The target is an Rrf2 family transcriptional regulator from Alkalicoccobacillus.

Target sequence: MRVKGGVEQAACILVILATQIKDVPVKSDVISERLQVSSSYLKKVMRKLVVHNLIQSVSGTNGGFTLARPIEEVTALELFEAIEGTDEFLQLDGVFQRTFPESSFLDKGEEIFKDAFLSAQQSYRERLADFTLEEMLKQITGFKQLELHDWNQTTPQIWSLNTFLKGAGDTK

Starting binder: QMTAKEKRDNIVGLAAFLAEDDEDDDDDDEEDEEADEEIFELALELLKNDPNFGKNPEDEDYEEEFEEALEKYQKRRQR

Here is the predicted structure of the unmutated complex.
């Protein structure tokens, strides 16, 4: 089973917003430029994040997006389910019943088959629920304190992800 | 926890974002168009049910921005 690219993009969006200077929304075109995704695709991802209360939209000429909740409260499970949904891993379409219509004991067999996949799904859900985006960021970067900056600043050489990475990577 | 006003402003802002002009040729799929329409309908409902709708002069630019966004969205759907 392969997780779609929207989860990775959403994680990057949340990191951008988490490292933004306080009370200044990040504009969507800045996010789109960093992710190098089409405007249409960014709208799809951002809509899901707003609807699932991971980010907020701020209207107006000085608007953009902010976190809806601190990233230490956002789990990998919440991020995954915001993008991929909460549907069961295995969705049966009545093939067992169509193949074996005269056998009532096969209803138990179908249930056993389905329960194996539901058990696996519950296991991954529990693992992702225990893992926050803050924890992931700390493990990746070794950064004990996030340095904040204004992602909206348009400067070719002064403002860069390098400032974020230097703060995150200095302990190497 | 967001207030009722904050929830309204959040959804209206999302609707405005969804209505922004796209310069690329990427097609929205049918499910995305339906999800966007639901956001616009929710934004309209929240604005209609706001007891202060149209009474706050500080909101006037905000309401104009949404009305413009709705018009752009409707033109895009007519194709």
């Amino acid at each position: 089973m392969r997780v779609k690219g929207g989860v990775e993009q959403a994680a990057c969006i949340l990191v951008i917003l988490a490292t933004q200077i306080k009370d200044v929304p990040v504009k969507s075109d800045v996010i789109s430029e960093r992710l190098q995704v089409s405007s249409s695709y960014l709208k799809k991802v951002m809509r899901k994040l707003v609807v699932h209360n991971l980010i907020q939209s701020v209207s107006g000429t000085n608007g953009g997006f902010t976190l809806a909740r601190p990233i230490e409260e956002v789990t990998a499970l919440e991020l995954f389910e915001a993008i991929e949904g909460t549907d069961e891993f295995l969705q049966l379409d009545g093939v067992f019943q169509r193949t074996f219509p005269e056998s009532s004991f096969l209803d138990k067999g179908e249930e056993i088959f389905k329960d194996a996949f539901l058990s696996a799904q519950q296991s991954y859900r529990e693992r992702l629920a225990d893992f926050t985006l803050e924890e992931m960021l700390k493990q990746i970067t070794g950064f004990k304190q996030l340095e904040l900056h204004d992602w909206n600043q348009t400067t070719p050489q002064i403002w860069s992800l390098n400032t974020f990475l230097k703060g995150a990577g200095d302990t190497k | 926890q967001m207030t009722a006003k904050e929830k309204r402003d959040n959804i209206v802002g999302l609707a405005a974002f969804l209505a922004e002009d796209d310069e690329d040729d990427d097609d929205d799929d049918e499910e995305d168009e339906e999800a966007d329409e639901e956001i616009f309908e929710l934004a309209l409902e929240l604005l209609k049910n706001d007891p202060n709708f149209g009474k706050n002069p500080e909101d006037e630019d905000y309401e104009e921005e949404f009305e413009e966004a709705l018009e752009k969205y409707q033109k895009r759907r007519q194709r």

All structures and binding effects here come from computation, not from measurement.

## Round 1: Asp22 and Ile39

The binder's loop residue Asp22 goes to Val, and Ile39 in helix 2 to Pro. The starting design has no reliable placement on the target, so neither has contacts to describe. Predicted binding is weaker, and the start remains the baseline. The variant cannot be placed either, though proline may disrupt helix 2.

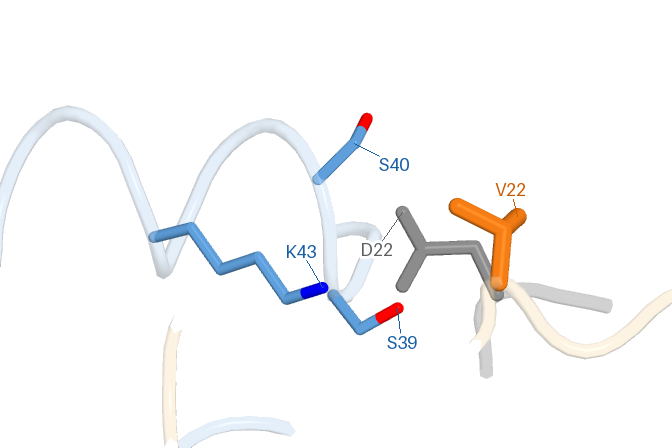
Asp22 to Val near target Ser39, Ser40 and Lys43, with the old side chain gray, the new one orange and target residues blue. Only one of the repeated predictions is pictured each time, with dashes for its possible hydrogen bonds; only those that persist from model to model count as bonds in the text.

## Round 2: Asn10 and Ile39

Still without a settled pose, the binder takes Asn10 to Ser in helix 1 and Ile39 to Val. Predicted binding is far stronger, making this the baseline. Ser10 rests against target Gln56 and hydrogen bonds to the Ser57 backbone, while Val39 meets target Arg47. Smaller side chains may let the helices seat, but either edit could be responsible.

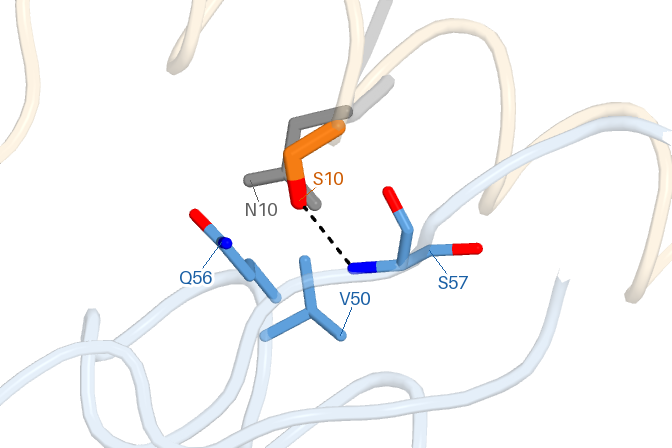
Asn10 to Ser beside target Val50, Gln56 and Ser57.

## Round 3: Leu14

Leu14 to Phe changes a helix 1 residue lying against target Arg47 and Val50. This is predicted to diminish binding sharply. The binder loses its defined placement, perhaps because the ring is too large for the site.

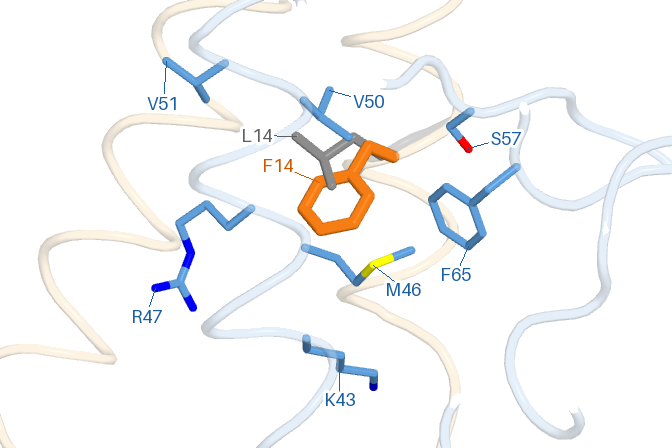
Leu14 to Phe among target residues including Met46, Arg47, Val50 and Phe65.

## Round 4: Ala35

In helix 2, Ala35 touches target Arg47 and goes to Phe. Predicted binding is much weaker. No dependable pose emerges, suggesting that the space beside Arg47 fits a methyl group but not a ring.

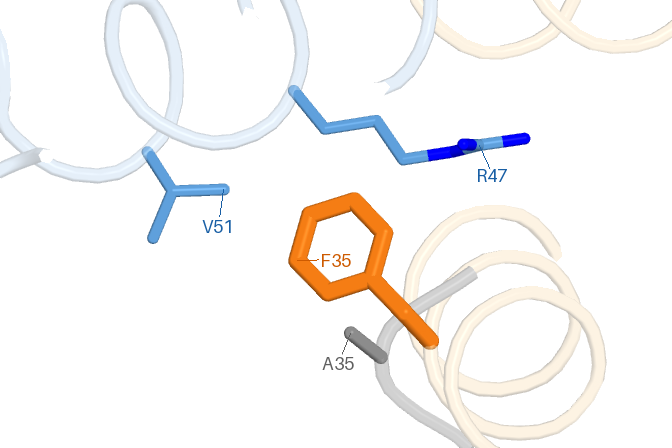
Ala35 to Phe with target Arg47 and Val51.

## Round 5: Asp9 and Asp25

The edits are Asp9 to Gly in helix 1 and Asp25 to Glu in the loop, where the aspartates graze target Ser57 and Ser40, respectively. Predicted binding is weaker. Gly9 brushes target Ser57 and Ser59, Glu25 has no lasting contact, and binder Phe17 picks up target Leu42. Glycine's cost to helix stability may outweigh that gain.

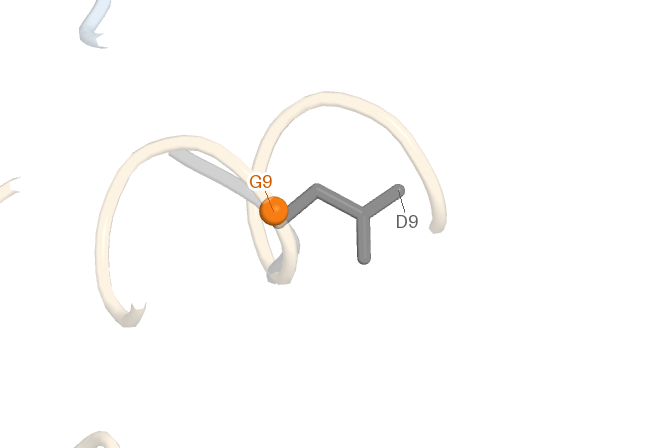
Asp9 to Gly, with no target residue near enough to draw.

## Round 6: Asp26 and Asp28

In the loop, Asp26 goes to Thr and Asp28 to Trp. The first has no steady partner, and the second skims target Ser40 and Lys44. Predicted binding is about the same, so the baseline stays. The contacts are also unchanged, which suggests this stretch is peripheral.

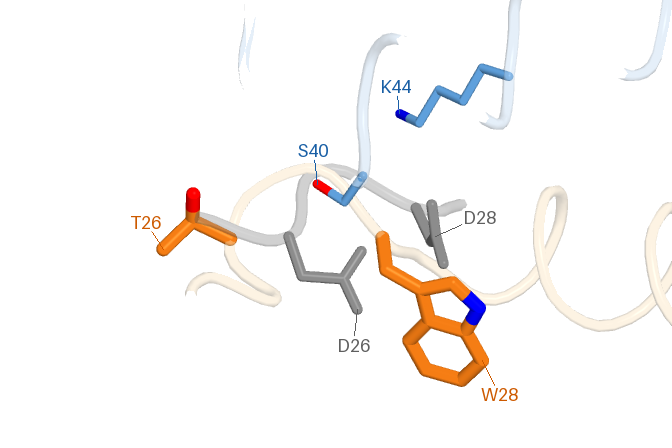
Asp28 to Trp and Asp26 to Thr near target Ser40 and Lys44.

## Round 7: Leu18 and Asp21

Leu18 to His comes with Asp21 to Glu. Leu18, in helix 1, lies against target Lys43 and Arg47 and makes a backbone hydrogen bond to Lys43, which loop residue Asp21 only grazes. The pair is predicted to diminish binding greatly. The pose becomes uncertain, plausibly because polar histidine is a poor partner for the hydrocarbon stems of lysine and arginine.

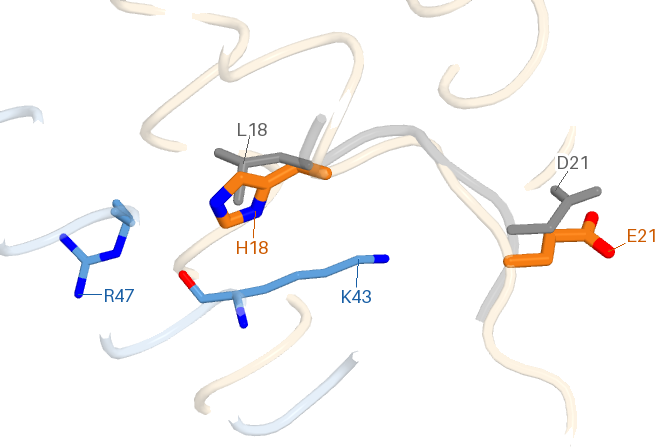
Leu18 to His and Asp21 to Glu beside target Lys43 and Arg47.

## Round 8: Asp25 and Asp28

Asp25 goes to Tyr and Asp28 to Thr. Both aspartates lightly touch target Ser40, and Asp28 also reaches Lys44. There is little change in predicted binding, and neither edit is kept. Tyr25 still brushes Ser40 and Thr28 has no steady contact, again pointing to a tolerant part of the loop.

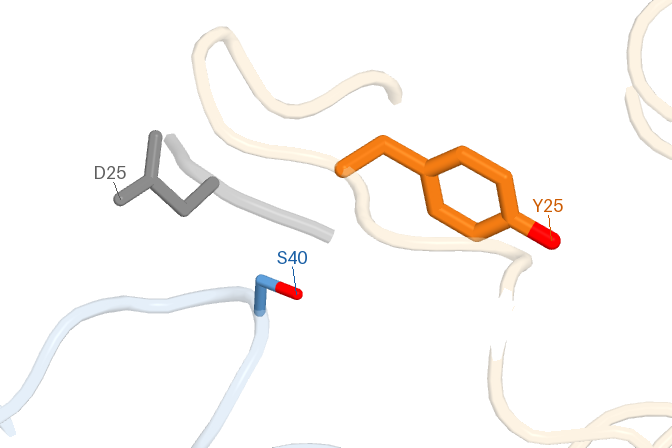
Asp25 to Tyr near target Ser40, with the old binder laid onto the new pose.

## Round 9: Gly13

Gly13 to Ala adds a methyl group in helix 1, where the glycine backbone hydrogen bonds to target Ser57. Predicted binding is stronger, and Ala13 joins the baseline. It nestles against target Ser57, Val58 and Ser59, and binder Asp24 gains a hydrogen bond to target Ser38. The methyl probably fills a small gap and may also steady the helix.

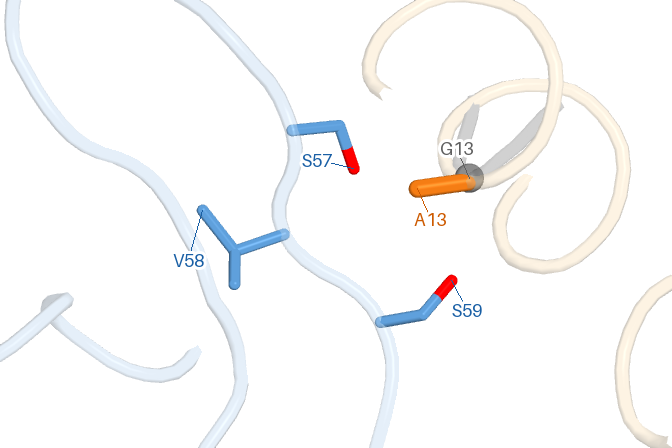
Gly13 to Ala with target Ser57, Val58 and Ser59.

## Round 10: Leu14

Leu14, against target Arg47 and Val50, now goes to Ile. Predicted binding is far weaker, with no reliable pose. Isoleucine is as large as leucine but branches nearer the backbone, so this site seems to select for shape as well as size.

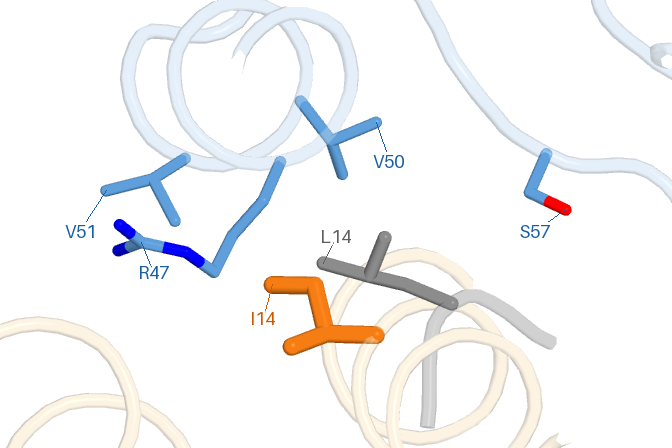
Leu14 to Ile among target Arg47, Val50, Val51 and Ser57.

## Round 11: Ser10 and Glu20

Ser10 returns to Asn, and loop residue Glu20 goes to Lys. Ser10 engages target Gln56 and Ser57, while the Glu20 backbone hydrogen bonds to target Lys43. Together they are predicted to diminish binding substantially. Both new residues keep those contacts, but binder Met2 leaves target Ala68, and binder Asp22 stops packing against target Ser40. A positive charge near Lys43 may be to blame, though the edits are not separated.

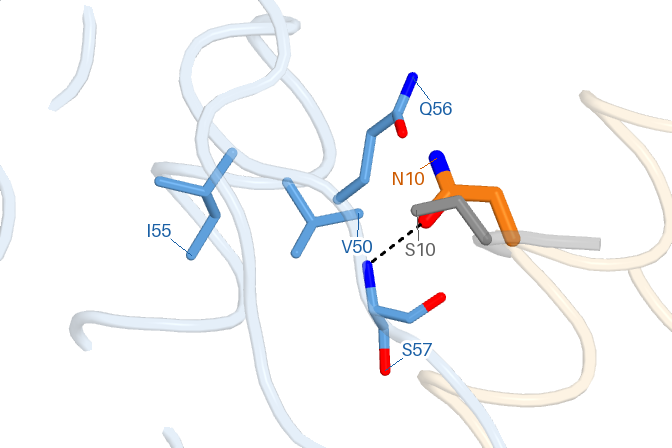
Ser10 to Asn beside target Val50, Ile55, Gln56 and Ser57.

## Round 12: Ile11 and Asp28

Ile11 to Tyr in helix 1 is paired with Asp28 to Ile. Ile11 just reaches target Val50, and Asp28 skims target Ser40 and Lys44. Predicted binding is much stronger, and both enter the baseline. Tyr11 lies against target Val51, Ile28 only grazes Ser40, and binder Met2 loses target Ala68. Since position 28 has been so tolerant, tyrosine covering the valine is the likelier cause.

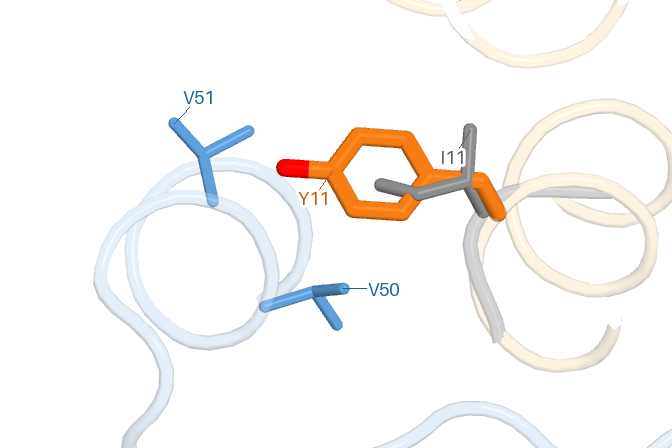
Ile11 to Tyr with target Val50 and Val51.

## Round 13: Phe17, Asp21, Glu63 and Arg76

The edits are Phe17 to Tyr in helix 1, Asp21 to Glu in the loop, and Glu63 to Leu and Arg76 to Lys in helix 3. Phe17 contacts target Ser28, Lys43, Met46 and Phe65, Arg76 sits near the like-charged Lys43, and the others have no steady partner. The set is predicted to boost binding and becomes the baseline.

Tyr17 keeps the ring's contacts and adds a backbone hydrogen bond to Lys43, while Leu18 loses its own. Glu21 brushes Lys43, Lys76 stays near it, and Leu63 remains unengaged. Binder Asp22 and Asp24 gain hydrogen bonds to target Ser39 and Ser40, respectively. A better seated loop may help, but no single edit can be credited.

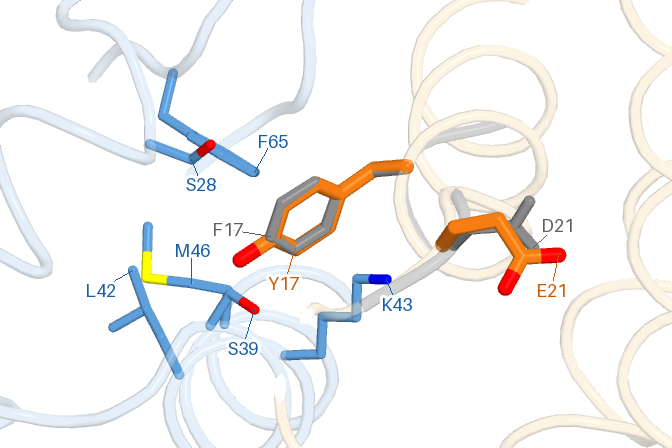
Phe17 to Tyr and Asp21 to Glu with target residues including Ser28, Lys43, Met46 and Phe65.

## Round 14: Ser10 and Ala13

Ser10 goes to Gln and Ala13 to Ser, where the old residues together cover target Gln56 through Ser59. Predicted binding is far weaker. Yet Gln10 keeps its hydrogen bond, and Ser13 forms new ones to target Ser57, Val58 and Ser59. The contacts do not explain the loss, although crowding or the cost of burying polar groups could.

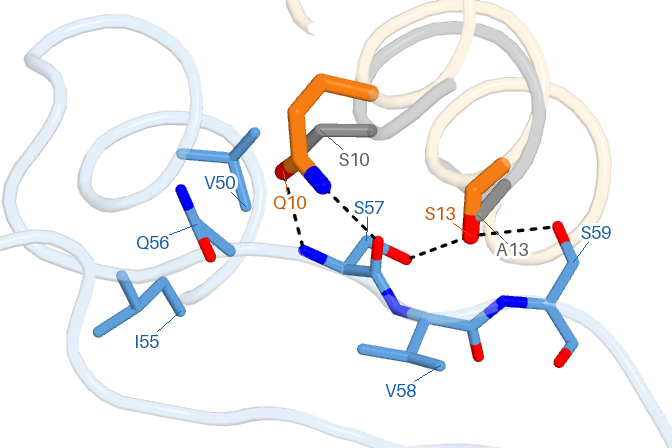
Ala13 to Ser and Ser10 to Gln along target Ile55 through Ser59.

## Round 15: Glu65 and Lys76

In the binder's helix 3, Glu65 goes to Lys and Lys76 back to Arg. Glu65 hydrogen bonds to target Ser59, and Lys76 lies near target Lys43. These edits are predicted to diminish binding. Lys65 merely brushes Ser59 and Arg76 keeps the like-charge pairing, while binder Leu18 regains its backbone bond to Lys43. Losing the Ser59 bond is a plausible cause, though Arg76 may contribute.

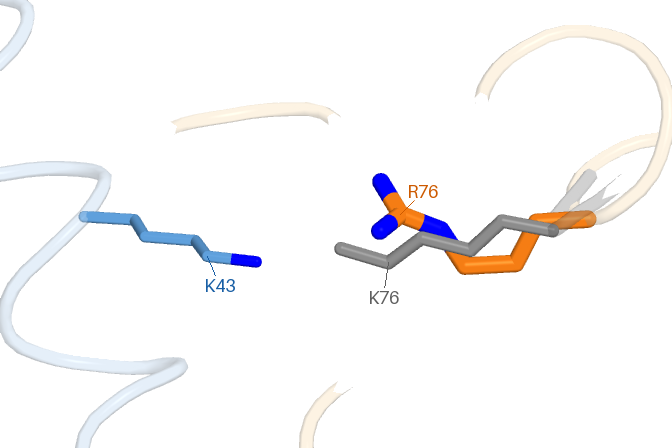
Lys76 to Arg near target Lys43.

## Round 16: Leu18 and Glu23

Leu18 to Arg accompanies Glu23 to Asp in the loop. Leu18 rests on target Lys43 and Arg47, and Glu23 grazes target Ser39. Predicted binding is much weaker, and the binder has no clear placement. Arginine between two positive target residues probably trades packing for repulsion.

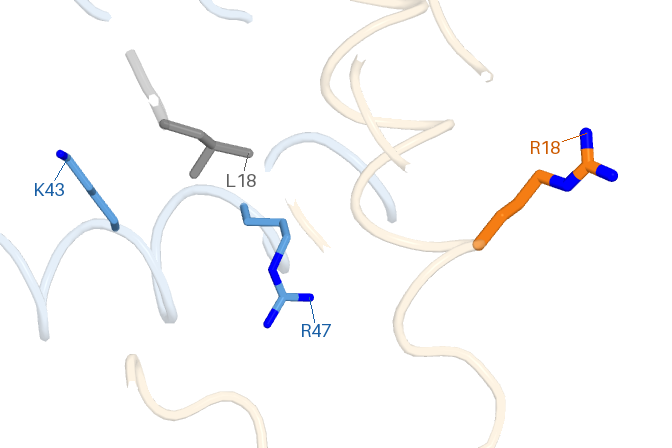
Leu18 to Arg beside target Lys43 and Arg47, with the variant laid onto the earlier pose.

## Round 17: Ala13, Glu20, Asp32 and Asp36

This round combines Ala13 to Val, Glu20 to Val, Asp32 to Ala and Asp36 to Leu. Ala13 touches target Ser57 through Ser59, and the Glu20 backbone bonds to target Lys43. In helix 2, Asp32 forms salt bridges with target Lys44 and Arg47, and Asp36 with Arg47. The combination is predicted to diminish binding severely, leaving no trustworthy pose. Removing the salt bridges and crowding position 13 are both reasonable explanations.

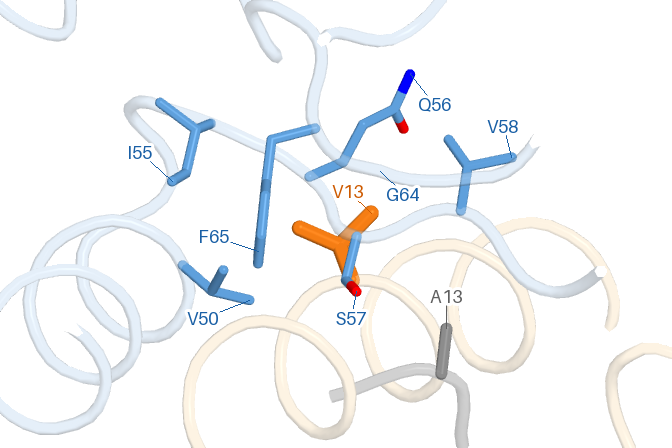
Ala13 to Val near target Gln56, Ser57, Val58 and Phe65, with the variant laid onto the earlier pose.

## What the predictions favor

The best design is the round 13 baseline, with far stronger predicted binding than the start and a confidently modelled interface. It carries Ser10, Tyr11, Ala13, Tyr17, Glu21, Ile28, Val39, Leu63 and Lys76.

Final binder: QMTAKEKRDSYVALAAYLAEEDEDDDDIDEEDEEADEEVFELALELLKNDPNFGKNPEDEDYLEEFEEALEKYQKKRQR

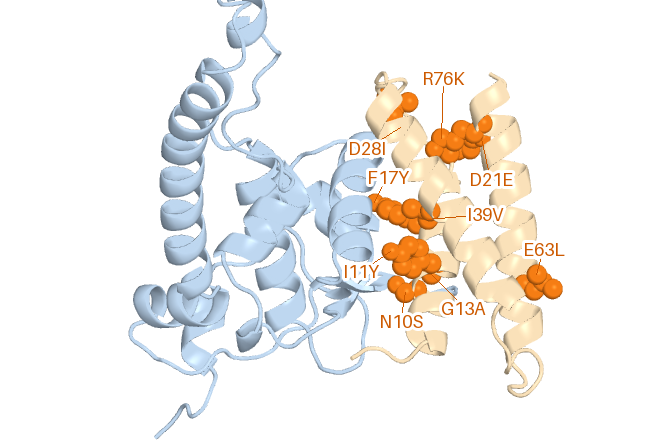
The final complex, with the target pale blue, the binder pale orange and side chains that differ from the start as orange spheres.

Helix 1 carries the core of the interface. The predictions favor a small Ser10 and Ala13 against target Gln56 through Ser59, Tyr11 over target Val51, and an aromatic ring at 17 against target Met46 and Phe65. Leu14 and Leu18 supply nonpolar packing around target Lys43, Arg47 and Val50, joined at Arg47 by compact Ala35 and Val39.

Around that core, the favored design meets the target's positive and polar groups with acids: Asp22 at Lys43, Asp32 at Lys44 and Arg47, Asp36 at Arg47, Asp24 at Ser40 and Glu65 at Ser59. Binder positions 25, 26 and 28 appear fairly free.

The clearest things to avoid are Phe or Ile at 14 and a bulky ring at 35. On the less certain evidence of combined edits, the predictions also disfavor polar or positive residues at 18, anything larger than Ser at 10 or Ala at 13, lysine at 20 or 65, and removing the acids at 32 and 36.